Designing a nanobody against a hemerythrin-like domain

The surface this nanobody covers is built from the helices of its target, a hemerythrin-like domain-containing protein from Polyangia. It mixes hydrophobic side chains with histidines, charged residues and small glycines and alanines.

Target sequence: MTDPFALHHDGLVQVHRALSGAFATVIAAPDLPHIIPAARTAAGFLNGHHMMESEVLFPGLRKRARLRSTDVGFLDACDREHHELHLLNERLLAAATAPHPAKIAIVSLARDIATHLAIHTKEEEAGLSPERLSEVISIEGFLEIGRELEDARARALAALGQQ

Starting nanobody: QVQLVESGGGLVQAGGSLRLSCAASGRISGIMLIGWFRQAPGKERESVAAIVWGADSTHYADSVKGRFTISRDNSKNTVYLQMNSLKPEDTAVYYCAAGLVLYPFPSDSFDYWGQGTQVTVSS

This is the structural model for those sequences.
């Protein structure tokens, strides 16, 4: 069986790189017809990714892992950073959907998000390393969180398909 | 529904090149990520490359960096995998996949999968 901690971490790094690239695309977009859909895609990506972390992964860890005080502090910091990024993301979406969107405003917000995200993702990847996770949760416990993530993802997809 | 159709596979000599195509249709407006995966006989399916929909952001497995390039044609809703300097160990069924909700565990963040296209690299 593949090591689930390593599998998770490798995927997390890959998704974080894709997420950072989504905001880089917003920043580099040449005009409004390109920047508006890029901004909506990047914002949706960020919202979905952080919702899975803060509403499923982190509560799963709080419930099933034997967390040390530094682990609790790490999860608390991640949740605060997700909230801050969410607020910036809401401003980005509002700017992209405004009656008269301004490219400069959208780019400025995307740059702010990209800066915060770069620091946040590096810290998160370190804090969720296979070494750190294996110290505090069993493989079986982590696979239970995996099932919860799969269930939540299935519900999210069903809700989107109702459109 | 999203439908993904791969094409471009085949038999090629080591050192050769192939270009795979993945045509997306259906309710594609919600796609956030498209990726290529491969599965060799008796092995687990593995990620090869991914691109953010509507963006230039790409990611590659270490085993293919510098040899494979993922790209997108905005006008055709098609994603490509250009495979250069092919090796016998690249032999696999290659799958295109699309993701709408992105968390990479326990499965990949991909919700829709194509049927696959065979790539065979001979020495």
């Amino acid at each position: 069986m593949t090591d689930p901690f390593a599998l998770h971490h490798d995927g997390l790094v890959q998704v974080h790189r894709a997420l950072s690239g989504a905001f880089a695309t917003v920043i580099a977009a040449p005009d409004l017809p390109h920047i508006i859909p890029a901004a909506r895609t990047a914002a949706g990506f960020l919202n979905g990714h952080h919702m899975m972390e803060s509403e499923v992964l982190f509560p799963g860890l709080r419930k099933r892992a034997r967390l040390r005080s530094t682990d609790v502090g790490f999860l608390d910091a991640c949740d605060r950073e997700h909230h801050e990024l969410h607020l910036l993301n809401e401003r980005l979406l509002a700017a992209a959907t405004a009656p008269h969107p301004a490219k400069i405003a959208i780019v400025s917000l995307a740059r702010d998000i990209a800066t915060h995200l770069a620091i946040h993702t590096k810290e998160e990847e370190a804090g969720l390393s296979p070494e750190r996770l294996s110290e505090v949760i069993s493989i079986e416990g982590f696979l239970e969180i995996g099932r919860e993530l799969e269930d939540a993802r299935a519900r999210a997809l069903a809700a989107l398909g109702q459109q | 529904q999203v439908q993904l159709v791969e094409s471009g596979g085949g038999l090629v000599q080591a050192g050769g090149s192939l270009r795979l195509s993945c045509a997306a249709s259906g309710r594609i407006s919600g796609i956030m990520l498209i990726g290529w995966f491969r599965q060799a006989p008796g092995k687990e399916r593995e990620s090869v490359a991914a691109i953010v929909w509507g963006a230039d952001s790409t990611h590659y497995a270490d085993s293919v960096k510098g040899r494979f390039t993922i790209s997108r044609d905005n006008s055709k809703n098609t994603v490509y995998l250009q495979m250069n300097s092919l090796k016998p160990e690249d032999t696999a069924v290659y799958y295109c996949a699309a993701g709408l909700v992105l968390y990479p565990f326990p499965s990949d963040s991909f919700d829709y999968w194509g049927q696959g296209t065979q790539v065979t690299v001979s020495s």

Every structure and binding outcome here is computed, and none is measured. Residues are numbered sequentially along each chain, without an antibody numbering scheme. Each design edits the template, meaning the best nanobody so far, and is compared with it.

Design 1. Problem: Suppose we change Tyr103 to Pro and Ser107 to Asp, both in CDR3. Is that an upgrade for binding? Solution: No, it is a large predicted downgrade, and the template stays. The variant has no reliable placement on the target. In the template, Tyr103 hydrogen-bonds to target His8 and nestles among Leu12, His49, Met52, Glu53, Leu57 and Leu149, while Ser107 hydrogen-bonds to target Glu150 and Arg153. Proline lacks tyrosine's reach, and aspartate may be repelled by Glu150, so either edit could be responsible.

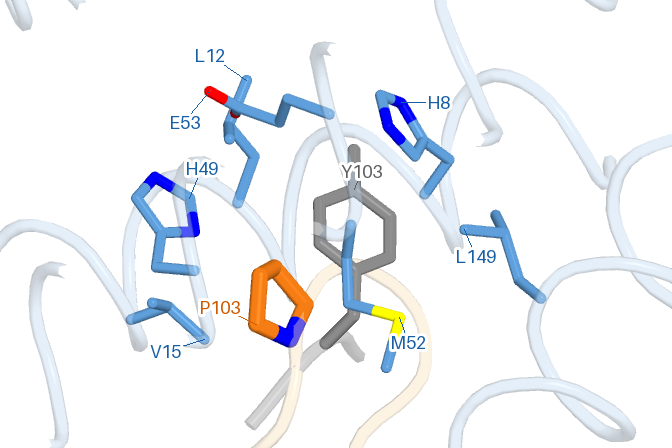
Tyr103 to Pro near target His8, His49 and Met52, with the old side chain gray, the new one orange and target residues blue. Dashes in these pictures mark polar contacts in a single prediction; the description keeps to bonds found in a majority of the models.

Design 2. Problem: How does a variant with Ser29 to Pro in CDR1 and Pro104 to Gly in CDR3 fare against the template? Solution: It is predicted to fare better and becomes the template. Ser29 has no consistent contact, whereas Pro29 rests on target Leu157. Gly104 only grazes target Gly11 and Val15, where the proline sat snugly. The nanobody also shifts: its Ile31 reaches target Thr41 and Phe45, and its Ala55 meets target Ala18, while its Met32 leaves target Phe45 and its Phe105 leaves target Pro4 and His8. The gain may come from this reseating as a whole.

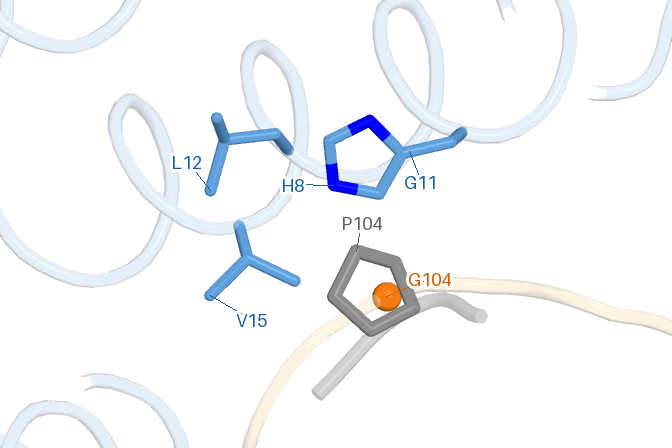
Pro104 to Gly beside target His8, Gly11, Leu12 and Val15.

Design 3. Problem: If we skip the variant with Leu33 to Ser, Phe105 to Tyr and Asp108 to Gly, do we miss a better binder? Solution: Yes, it is predicted to bind better, so all three edits carry forward. Position 33 in CDR1 makes no lasting contact either way. In CDR3, Phe105 lies against target Gln14 and Val15, which Tyr105 only brushes, and Gly108 gives up the aspartate's faint touch on target Glu150. Removing an acid near another acid might help, but the contacts offer no clear explanation.

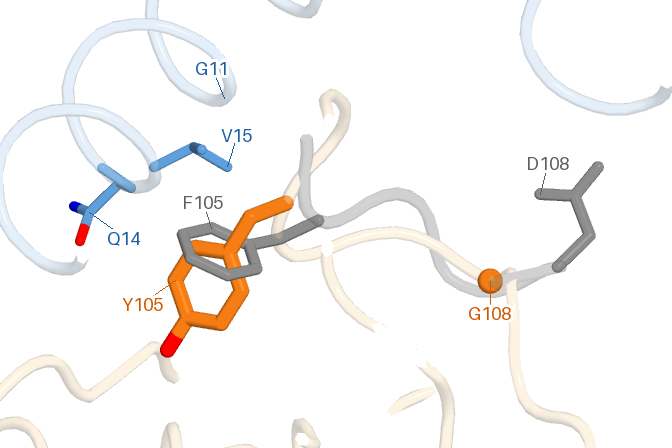
Phe105 to Tyr and Asp108 to Gly, with target Gly11, Gln14 and Val15.

Design 4. Problem: Are Ser57 to Arg, Leu100 to Val and Leu102 to Tyr predicted to strengthen or weaken binding? Solution: They are predicted to weaken it greatly, and are discarded. No convincing complex emerges. In the template, Ser57 in CDR2 just grazes target Gln14, but the CDR3 leucines are well engaged. Leu100 lies on target Leu157 and Leu160, and Leu102 on target Gly48, Met52 and Arg153, with their backbones hydrogen-bonded to Arg153 and His49, respectively. Valine may be too short or tyrosine too bulky, though the arginine cannot be ruled out.

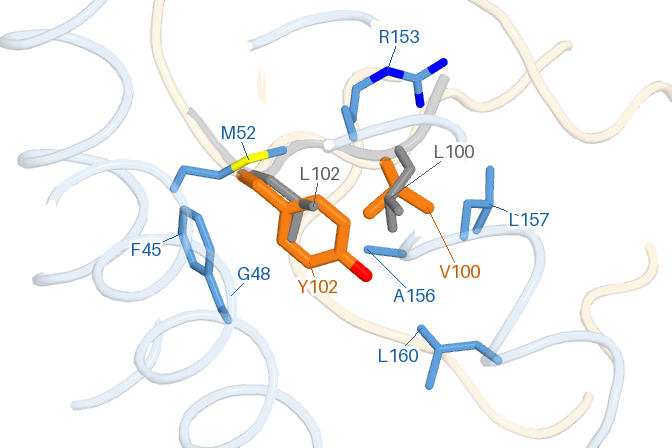
Leu102 to Tyr and Leu100 to Val, with target Gly48, Met52, Arg153, Leu157 and Leu160.

Design 5. Problem: What does Asp56 to Gly in CDR2 do to the strength of the complex? Solution: It strengthens the modelled complex, giving a new template. Neither residue holds a contact with the target, but the nanobody settles differently. The backbone of neighbouring Ala55 now hydrogen-bonds to target Thr25, and binder Ile31 trades target Thr41 for Gly44 and Leu160. Binder Val101 loses its packing on target Phe45, as does binder Leu102 on target Arg153. Glycine's backbone freedom plausibly lets the loop fit better.

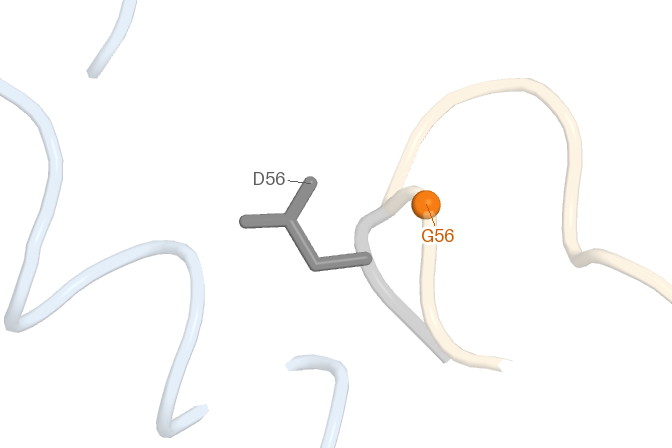
Asp56 to Gly, with the old binder laid onto the new pose and no target residue close enough to draw.

Design 6. Problem: Is the interaction likely to be reinforced by Gly30 to Asp in CDR1? Solution: No, it is likely undermined, so the template keeps Gly30. The glycine skims target Thr41, and aspartate presses against it. Added contact need not help: this one may cost the carboxylate some surrounding water without offering a positive partner.

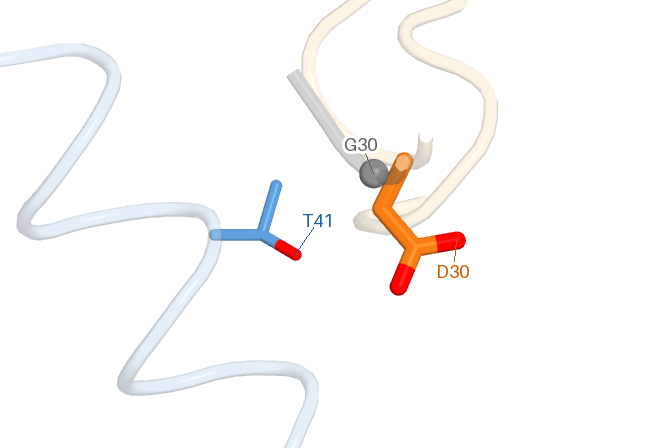
Gly30 to Asp next to target Thr41.

Design 7. Problem: Suppose we change Asp111 to Thr in CDR3. Does binding get an upgrade? Solution: No, the prediction is a steep downgrade, and Asp111 stays. The aspartate forms a salt bridge with target Arg153 and leans on target Leu157. With neutral threonine, the nanobody finds no dependable position. As this is the only edit, the charge pair looks central to the interface.

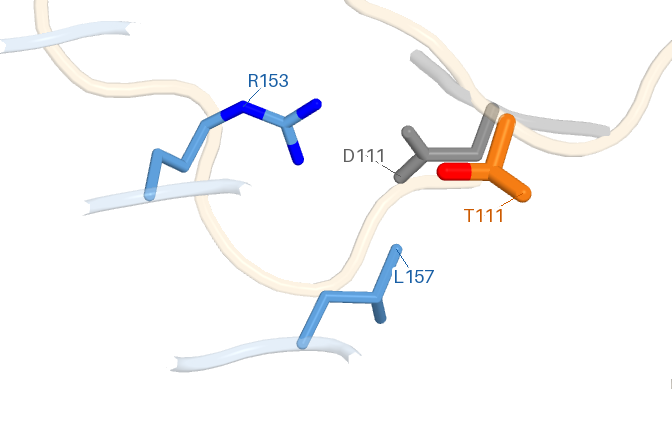
Asp111 to Thr near target Arg153 and Leu157, with the variant laid onto the earlier design's pose.

Design 8. Problem: How do Ala55 to Val, Pro106 to Leu and Ser107 to Gly fare against the template? Solution: They fare worse in the prediction, and the template stands. Ala55 touches target Ala22 and Thr41 and has its backbone bond to Thr25, while Val55 sits on target Gly21 and Ala22 without that bond. In CDR3, where the old residues have no stable contacts, Leu106 reaches target Gly146 and Gly107 grazes target Glu150. Binder Ile31 loses target Gly44 and Leu160, and binder Ser57 loses a hydrogen bond to the backbone of target Ala18. These losses may outweigh the gains.

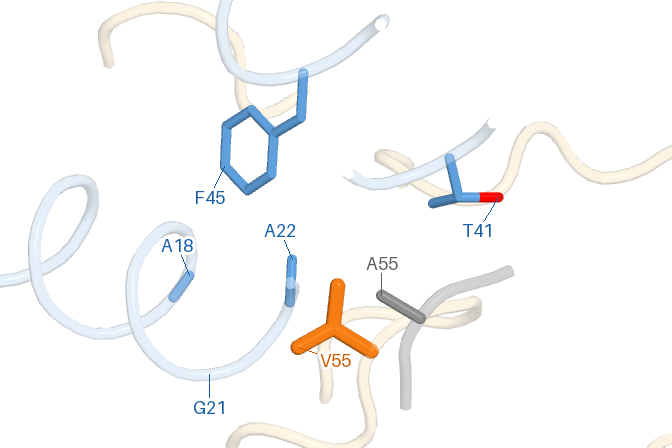
Ala55 to Val among target Ala18, Gly21, Ala22 and Thr41.

Design 9. Problem: If we pass over Val52 to Leu, Ala55 to Val and Ser109 to Arg, do we miss a better binder? Solution: Yes, predicted binding improves, and this becomes the template. In CDR2, the longer Leu52 settles on target Thr41 and Phe45, which valine hardly reaches. Val55 gives up the backbone bond but fits against target Ala22, Thr25, Ala38 and Thr41. In CDR3, Arg109 replaces a backbone bond to target Arg153 with packing on Glu150 and Arg153, bringing like charges close. Binder Ser57 and His59 also lose hydrogen bonds. Fuller hydrophobic packing may pay for all this, although Val55 also appears in design 8 and cannot take the credit alone.

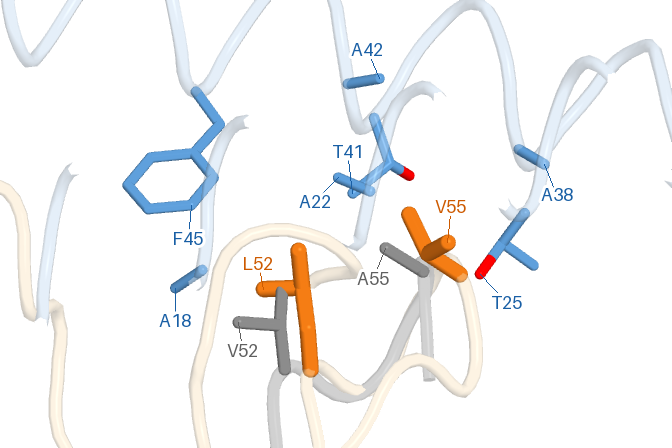
Ala55 to Val and Val52 to Leu, with target Ala22, Thr25, Ala38, Thr41 and Phe45.

Design 10. Problem: Are Gly30 to Asp and Val101 to Phe predicted to strengthen or weaken binding? Solution: Neither; predicted binding stays about the same, and so does the template. Asp30 again presses on target Thr41. In CDR3, Val101 only skims target Val15 and Phe45, whereas Phe101 spreads over target Gln14, Val15 and Ala18. The ring may offset a cost from the aspartate, but it is not tried alone.

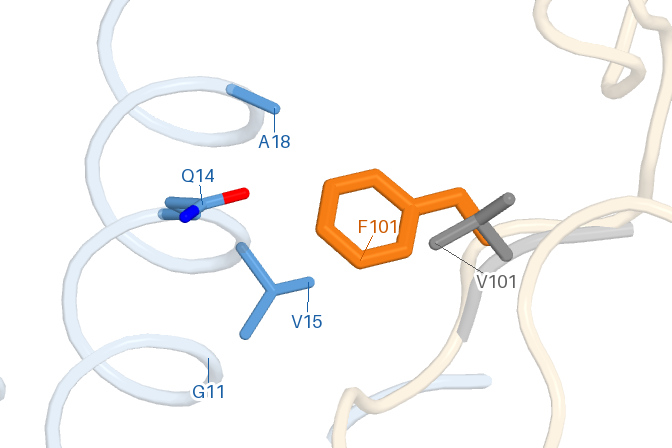
Val101 to Phe beside target Gly11, Gln14, Val15 and Ala18.

Design 11. Problem: What do Val101 to Phe, Tyr103 to Ala and Ser107 to Gly do to the strength of the complex? Solution: They weaken the modelled complex and are not kept. Phe101 gains packing on target Gly11, Gln14 and Val15, and position 107 remains marginal. Ala103 loses the hydrogen bond to target His8 and only brushes target Val15, His49 and Met52. Binder Tyr105 also leaves target Leu7 and His8, and binder Leu100 loses its backbone bond to target Arg153. The vacated tyrosine pocket is the likeliest cause.

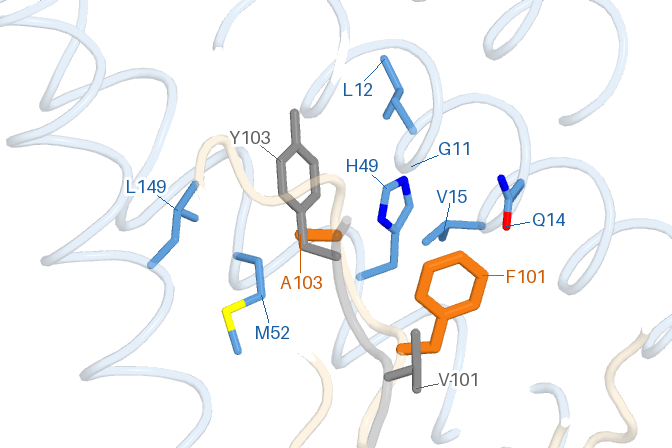
Tyr103 to Ala and Val101 to Phe, with target Gln14, Val15, His49, Met52 and Leu149.

Design 12. Problem: Are Gly30 to Asp, Tyr103 to Ala and Pro106 to Leu likely to reinforce the interaction? Solution: No, they likely undermine it severely, so the template holds. Asp30 now hydrogen-bonds to target Thr41, but Ala103 keeps only target Met52 from the tyrosine's pocket. Pro106 rests on target Gly146, while Leu106 meets target Leu7, which binder Tyr105 loses. Emptying the pocket probably hurts again, and the other edits may add to the damage.

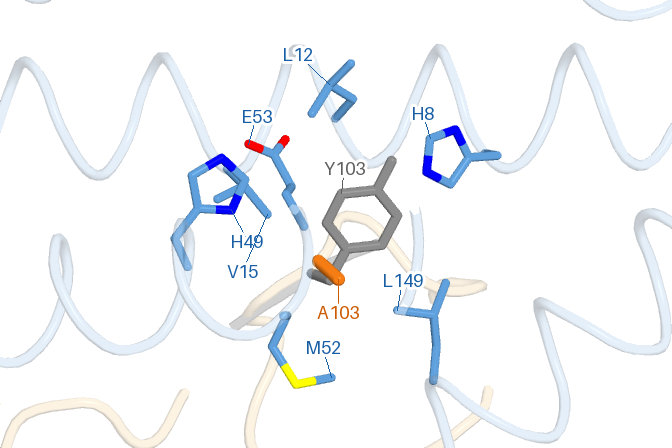
Tyr103 to Ala among target His8, Leu12, His49, Met52, Glu53 and Leu149.

Design 13. Problem: Suppose we change Tyr112 to His in CDR3. Is that an upgrade? Solution: No, it is a predicted downgrade, and Tyr112 remains. The tyrosine lightly touches target Leu157 and histidine does not, though binder His59 regains a hydrogen bond to target Gln14. Such small changes explain little. The larger ring may help support the loop.

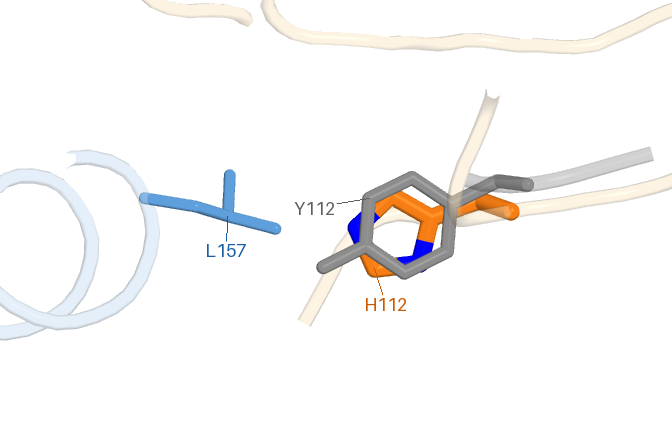
Tyr112 to His near target Leu157.

Design 14. Problem: How does a variant with Gly30 to Asp, Val101 to Phe and Pro106 to Phe fare? Solution: It is predicted to fare far worse and is set aside. Asp30 meets target Thr41, and Phe101 meets target Gln14 and Val15. Phe106 extends beyond proline's contact with target Gly146 to Phe142, Leu143 and Leu149. Only this last edit separates the variant from design 10, which points to Phe106 despite its wider contact. Proline's rigidity or compactness may matter more than added surface.

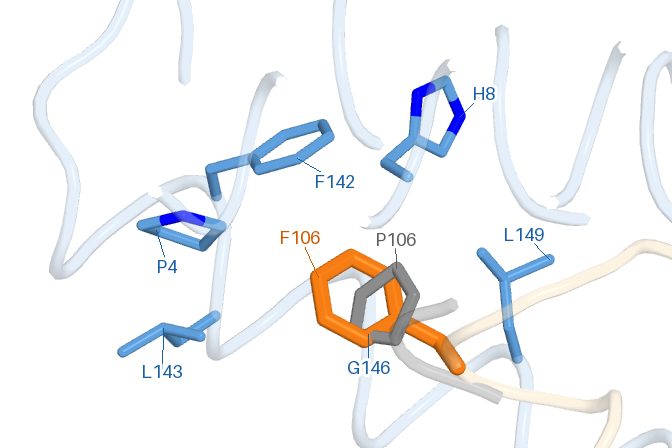
Pro106 to Phe beside target Phe142, Leu143, Gly146 and Leu149.

Design 15. Problem: If we leave out Gly30 to Ser, Leu100 to Trp and Ser107 to His, do we miss a better binder? Solution: No, predicted binding falls sharply, and the template is unchanged. The variant cannot be placed with confidence. Gly30 and Ser107 make only glancing contacts in the template, but Leu100 fits against target Ala156, Leu157 and Leu160, with its backbone bonded to Arg153. Tryptophan may overfill that spot, though the edits cannot be separated.

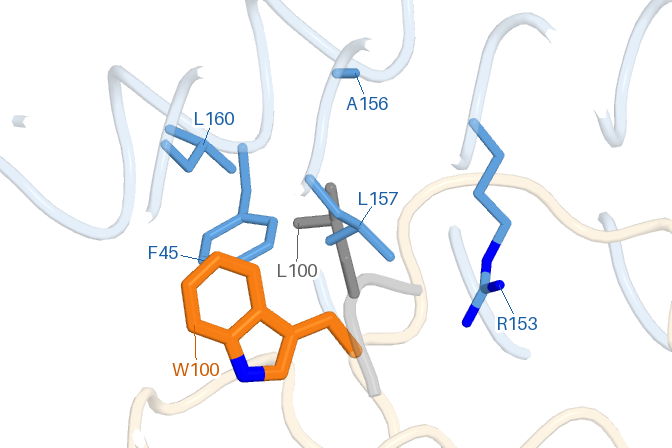
Leu100 to Trp, with target Phe45, Arg153, Ala156, Leu157 and Leu160.

The best nanobody overall is design 9, which carries the edits of designs 2, 3 and 5 along with its own. It is predicted to bind far better than the start, with a confidently modelled interface.

Final nanobody: QVQLVESGGGLVQAGGSLRLSCAASGRIPGIMSIGWFRQAPGKERESVAAILWGVGSTHYADSVKGRFTISRDNSKNTVYLQMNSLKPEDTAVYYCAAGLVLYGYPSGRFDYWGQGTQVTVSS

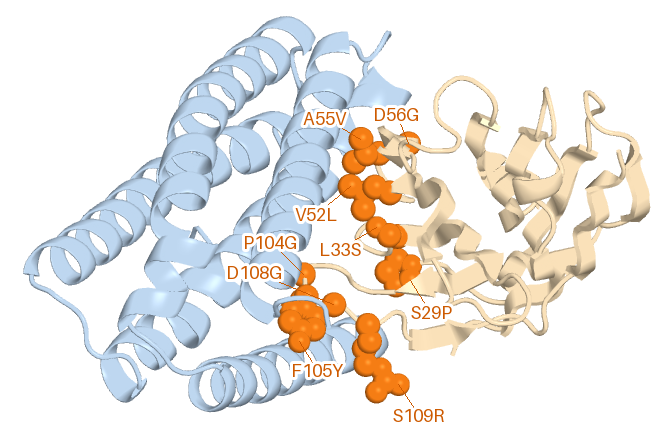
The whole final complex, with the target pale blue, the binder pale orange and side chains that differ from the start as orange spheres.

So what does this target want? The predictions favor a CDR3 with Tyr103 filling the pocket around target His8, His49 and Met52, and an acidic Asp111 paired with target Arg153. They favor keeping leucines at 100 and 102, which combine hydrophobic packing with backbone hydrogen bonds, along with a compact Pro106 and the aromatic Tyr112. Around target Thr41 and Phe45, the best design uses the aliphatic Ile31, Leu52 and Val55, helped by a flexible Gly56. The predictions argue against shrinking Tyr103, neutralizing Asp111, putting a bulky residue at 106 or adding an acid at 30. Resizing the CDR3 leucines also looks risky, though it is only tried alongside other edits.